# A nanobody against a DUF294 domain-containing protein

The starting design is a nanobody (VHH) that rests its CDR loops and part of its framework against helices of the target, a DUF294 domain-containing protein from Insolitispirillum peregrinum. All structures and binding outcomes here come from a prediction model, not from measurement.

Target sequence: MSNRNPSLDGLMRNYGWAVHDFQRLANSVSLLVASLETFDDLVAPNFYTDVDTLVNLRPTSPAARRLLDEMSDEDRLTLRKLKKTRDDLMYRFFLDNKINADASAVPSAVLEKLGTAQREIDAGNAVLNRLYQALAAQV

Starting nanobody: QVQLVESGGGLVQPGRSLRLSCAASGYNVEDYIMAWYRQAPGKQRELVASIDIFGRRKYADSVKGRFTISRDNGKNTVYLQMNSLKPEDTAVYYCNVWGYDYWGQGTQVTVSS

Numbering runs sequentially along each chain, not by an antibody scheme.

In the nanobody's CDR2, F54 lies among target L32, S35, Y132, L135, A136 and V139, flanked by I53 on target Y132 and D52 on target S35. CDR1's I33 meets target L31 and A34, while framework L47 and A60 meet target F39. Nanobody K58 and W98 hydrogen bond to the target backbone at S35 and L42, respectively. Each design adds mutations to the current lead, initially this sequence.

## CDR2 and its neighbors

What happens when the nanobody takes I53F, F54P and G99K together? Predicted binding is weaker, and the starting design stays. The model cannot place the variant reliably. Proline removes the ring that spans the target's hydrophobic patch, a plausible cost, but the mutations also enlarge the residue against target Y132 and replace the glycine whose backbone bonds to target N46.

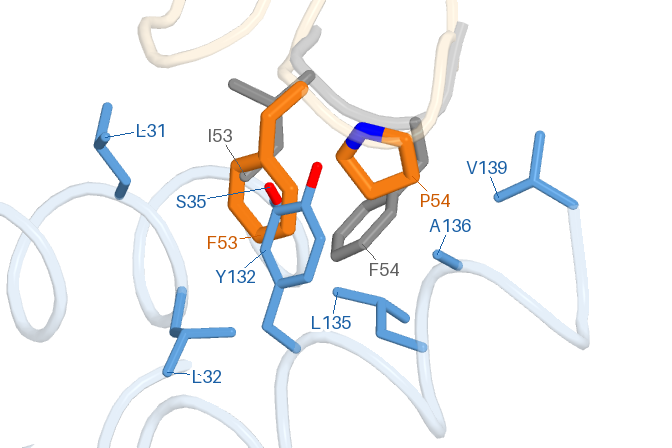
F54P and I53F near target L32, S35 and Y132, with old side chains gray, new ones orange and target residues blue. The close-ups each come from a single predicted structure, whose polar contacts are dashed; the text goes by what most predictions agree on, which may be fewer bonds.

How does I33M in CDR1 fare? The modelled interaction gets stronger, and this becomes the current lead. Isoleucine touches target L31 and A34, whereas methionine keeps A34 and reaches L42. Its longer, flexible chain probably suits this nonpolar surface better. Nanobody K58 also gains a hydrogen bond to the backbone of target E37.

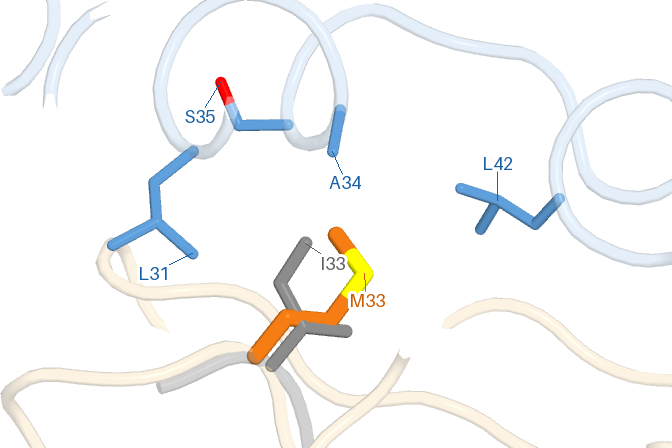
I33M beside target L31, A34 and L42.

What about D52N with I53M? This design is predicted to bind far more weakly and is dropped. In the current lead, D52 sits against target S35 and I53 against target L31 and Y132. The variant has no dependable placement, so the lost charge and the lost branched shape cannot be told apart.

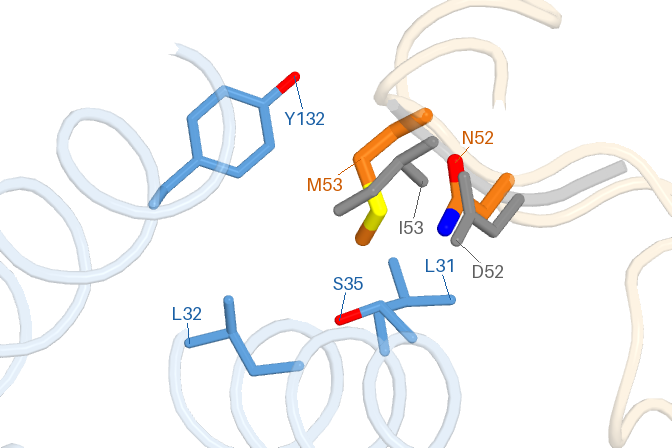
I53M and D52N near target L31, S35 and Y132.

And D52Y on its own? It is computed to be strongly unfavorable. A compact acid against target S35 gives way to a large ring, and the model no longer settles on a complex. Position 52 itself therefore matters, perhaps because it needs both small size and negative charge.

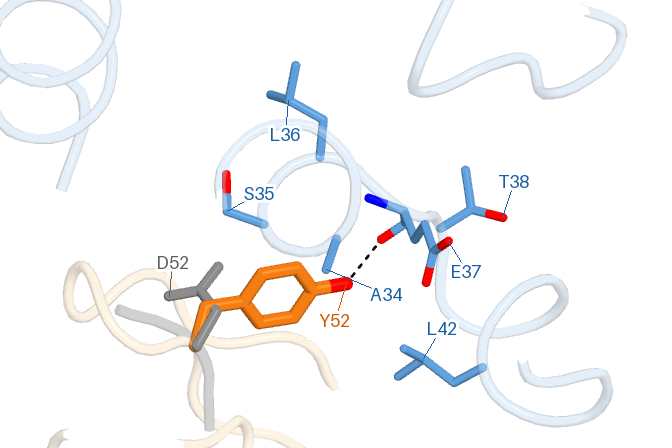
D52Y beside target A34, S35 and E37.

How do D52L and F54N do as a pair? Predicted binding is much weaker, with no trustworthy pose. The mutations put a nonpolar group against target S35 and a small polar amide where phenylalanine covers target L32, L135 and their neighbors. Either mismatch could be responsible.

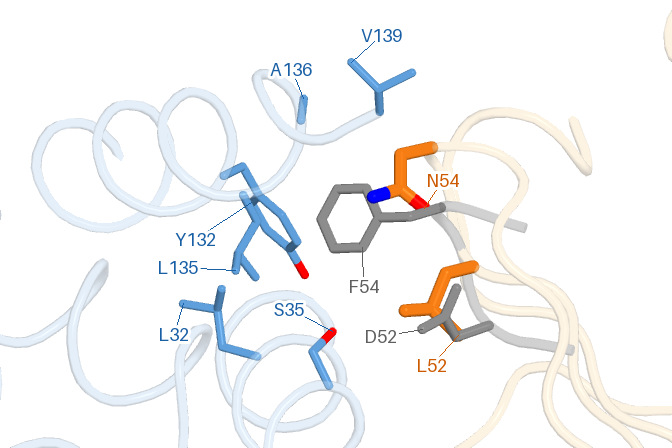
F54N and D52L near target L32, S35, Y132 and L135.

Further along CDR2, what do R56L and R57P bring? The design is predicted to bind more tightly, and both mutations carry forward. Leucine gives up arginine's hydrogen bond to the backbone of target S35 but stays against target V139. It also removes a positive charge that lies near target R66 in the starting complex. Position 57 makes no lasting contact before or after, though proline may stiffen the loop. Neither mutation can claim the gain alone.

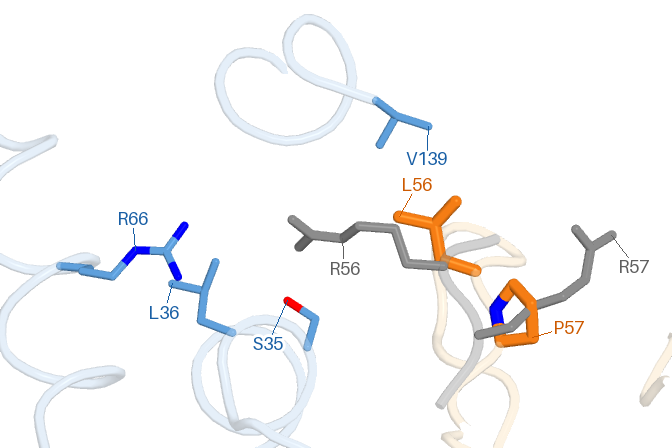
R56L and R57P near target S35, R66 and V139.

## Across the CDR loops

Does D101N in CDR3 make a difference? Predicted binding is essentially unchanged, and the current lead stays. Neither the acid nor the amide keeps in touch with the target, which fits a position where charge matters little.

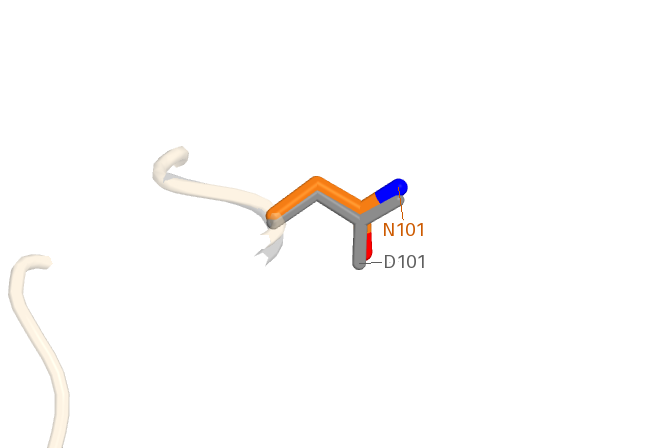
D101N, with no target residue close enough to draw.

What follows from D31E, L56W and G99L, one in each loop? The modelled interaction gets much weaker, and the pose becomes uncertain. Beforehand, nanobody D31 only grazes target N27 and L31, L56 rests on target V139, and G99 has no stable partner. All the replacements are larger, so crowding is possible, as is a CDR3 that needs glycine's flexibility.

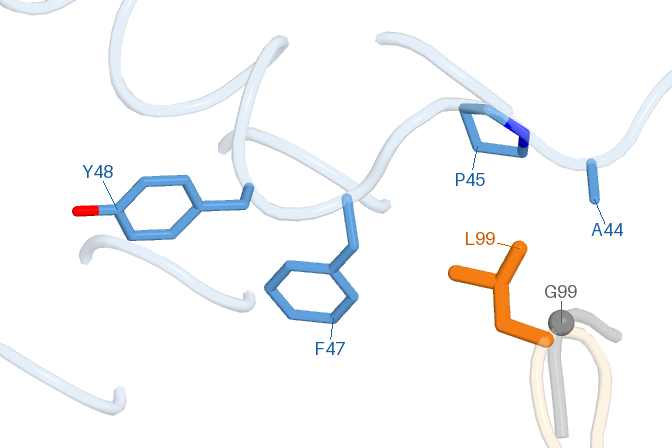
G99L near target P45, F47 and Y48.

Where do S50G, F54L and L56D leave the design? It is predicted to bind far more weakly and is set aside. Leucine at 54 keeps only target L135 and A136, losing L32, S35, Y132 and V139. Aspartate at 56 leaves target V139, and glycine at 50 loses a faint touch on target L42. Elsewhere, nanobody M33 parts from target A34 and nanobody L47 from target V43. The whole interface seems to loosen, though no single mutation can be blamed.

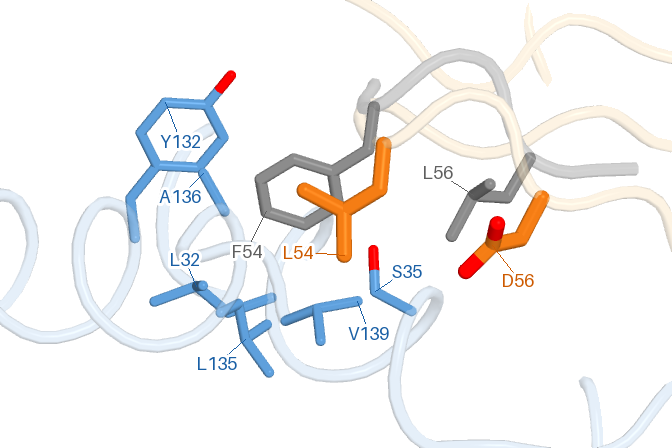
F54L and L56D near target Y132, L135, A136 and V139.

What is the effect of M33V, W98F and G99V? Together they are computed to be very unfavorable, and no reliable complex emerges. Nanobody M33 and W98 both cover target A34 and L42, with W98 also meeting target F47. Valine lacks methionine's reach, and phenylalanine lacks the ring NH that probably supplies tryptophan's bond to the L42 backbone. Valine at 99 may also constrain the loop.

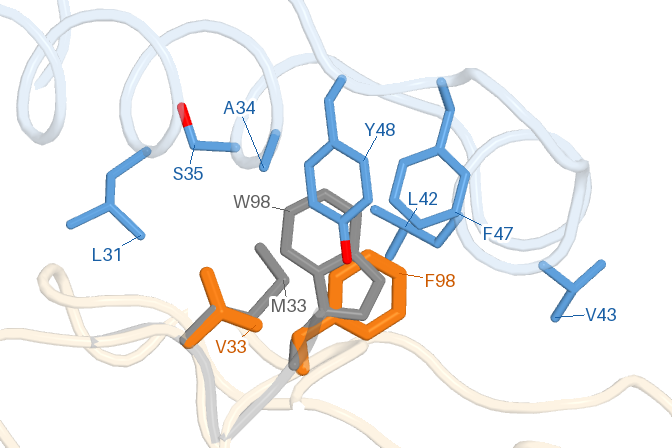
W98F and M33V near target A34, L42 and F47, with the variant laid onto the earlier design's pose.

How does L56K compare? Predicted binding holds about level, so leucine stays. Lysine has no persistent contact with target V139, which suggests that this contact is dispensable. A positive charge is also tolerated here, so charge removal is a doubtful explanation for the earlier gain from R56L and R57P.

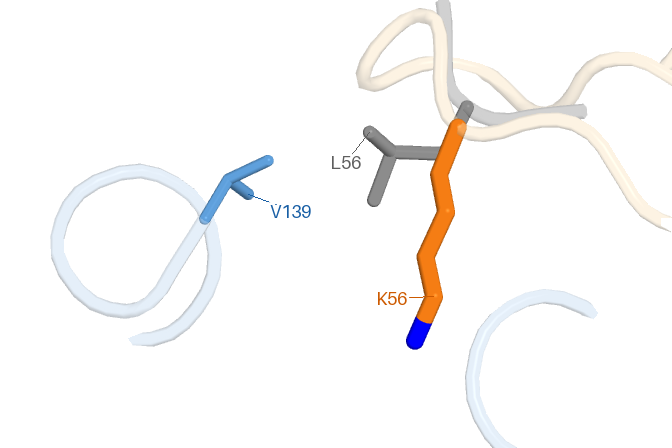
L56K beside target V139.

What comes of combining Y32N, S50A and D101N? Predicted binding is stronger, and all three enter the current lead. Asparagine at 32 drops tyrosine's slight contact with target N27 and L31, alanine at 50 brushes target L42 as serine does, and position 101 stays clear of the target. Nanobody K58 loses its hydrogen bond to target E37. These contacts do not explain the gain, although the neutral result of D101N alone points toward the other mutations.

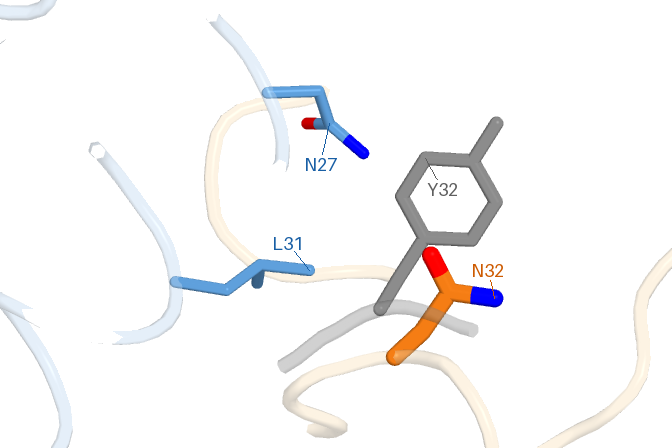
Y32N near target N27 and L31.

## The target surface from L31 to L42

How does CDR1 respond to D31I and M33N? The modelled interaction gets far weaker, and the design is dropped without a credible pose. Nanobody D31 only skims target L31, whereas M33 lies against target A34 and L42. A short polar amide at 33 is the likelier cause, though the pairing leaves this open.

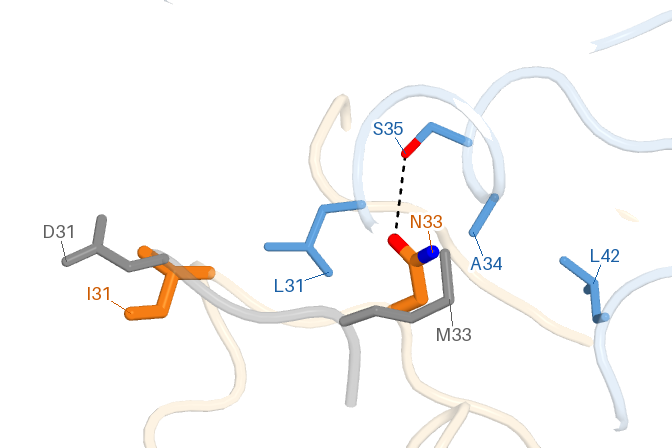
M33N and D31I near target L31, A34 and L42.

What do D52H and Y59L do in CDR2? The pair is computed to be strongly unfavorable, and placement is again unreliable. Nanobody Y59 has only marginal contact with target F39. Histidine brings a ring to the spot beside target S35 where tyrosine alone is costly, so suspicion falls mainly on position 52.

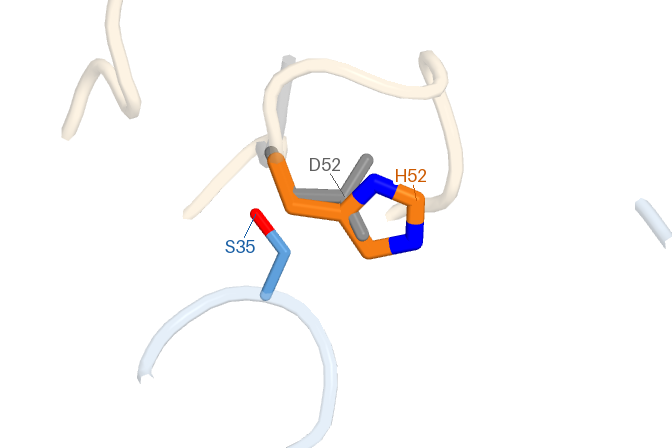
D52H beside target S35.

What if M33F, K58D and G99I arrive together? Predicted binding is much weaker, with no well-defined complex. Nanobody K58 bonds to the backbone of target S35 and lies along target E37, F39 and L42. Aspartate is shorter, cannot donate that bond and may repel E37. A rigid ring at 33, by target A34 and L42, or a branched chain at 99, which skims target F47 as glycine, could also contribute.

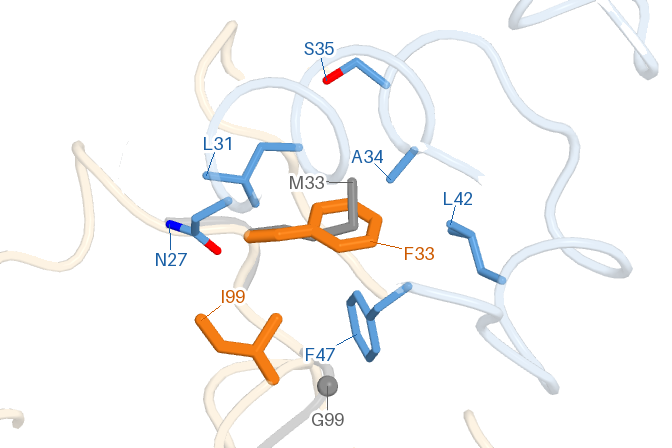
M33F and G99I near target A34, L42 and F47, with the variant laid onto the earlier design's pose.

How does D52L fare alongside K58R? This design is predicted to bind far more weakly, so the current lead stands. The model finds no convincing arrangement. Arginine keeps lysine's charge but brings a broader head toward target S35 and E37. Since every design that replaces D52 does poorly, K58R cannot be judged separately.

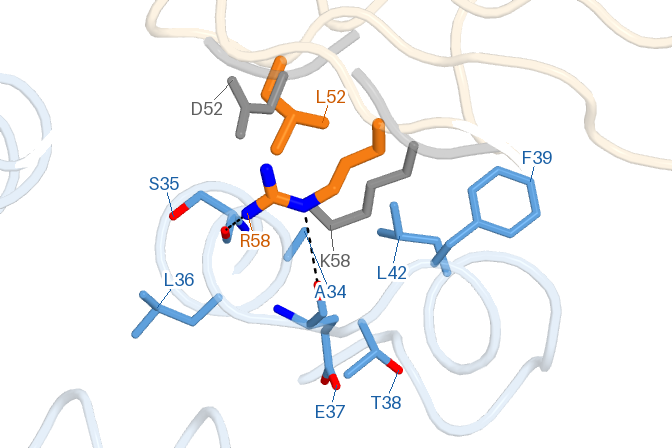
K58R and D52L near target S35, E37, F39 and L42.

## What this target wants

The best design carries Y32N, I33M, S50A, R56L, R57P and D101N. It is predicted to bind far more tightly than the start, and the model is moderately confident of its interface.

Final nanobody: QVQLVESGGGLVQPGRSLRLSCAASGYNVEDNMMAWYRQAPGKQRELVAAIDIFGLPKYADSVKGRFTISRDNGKNTVYLQMNSLKPEDTAVYYCNVWGYNYWGQGTQVTVSS

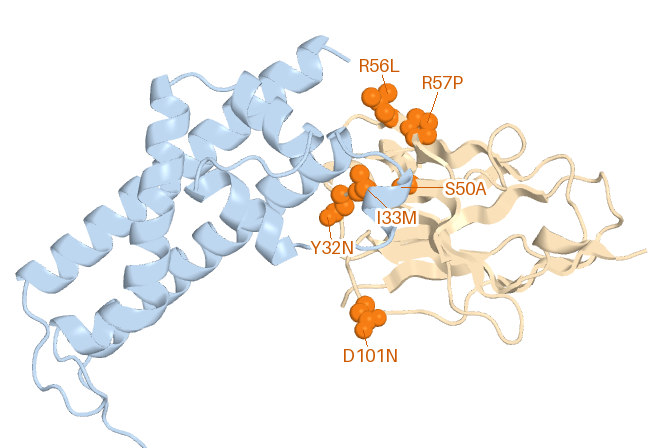
The final complex, with the target pale blue, the nanobody pale orange and side chains that differ from the start as orange spheres.

The predictions favor hydrophobic cover on two target patches. Nanobody F54 and I53 supply an aromatic ring and a branched chain for the patch around target L32, Y132 and L135. Flexible M33 and broad W98 cover target A34 and L42, while framework L47 and A60 meet target F39. Between the patches, the favored designs keep a small acid, D52, against target S35 and a long hydrogen bond donor, K58, reaching its backbone.

Nanobody position 56 accepts leucine or lysine, and 101 accepts aspartate or asparagine. The predictions argue against replacing D52, most directly with tyrosine. They also discourage shrinking F54 or W98, putting short or aromatic residues at 33, making 58 acidic and enlarging G99, although those warnings all come from combined mutations.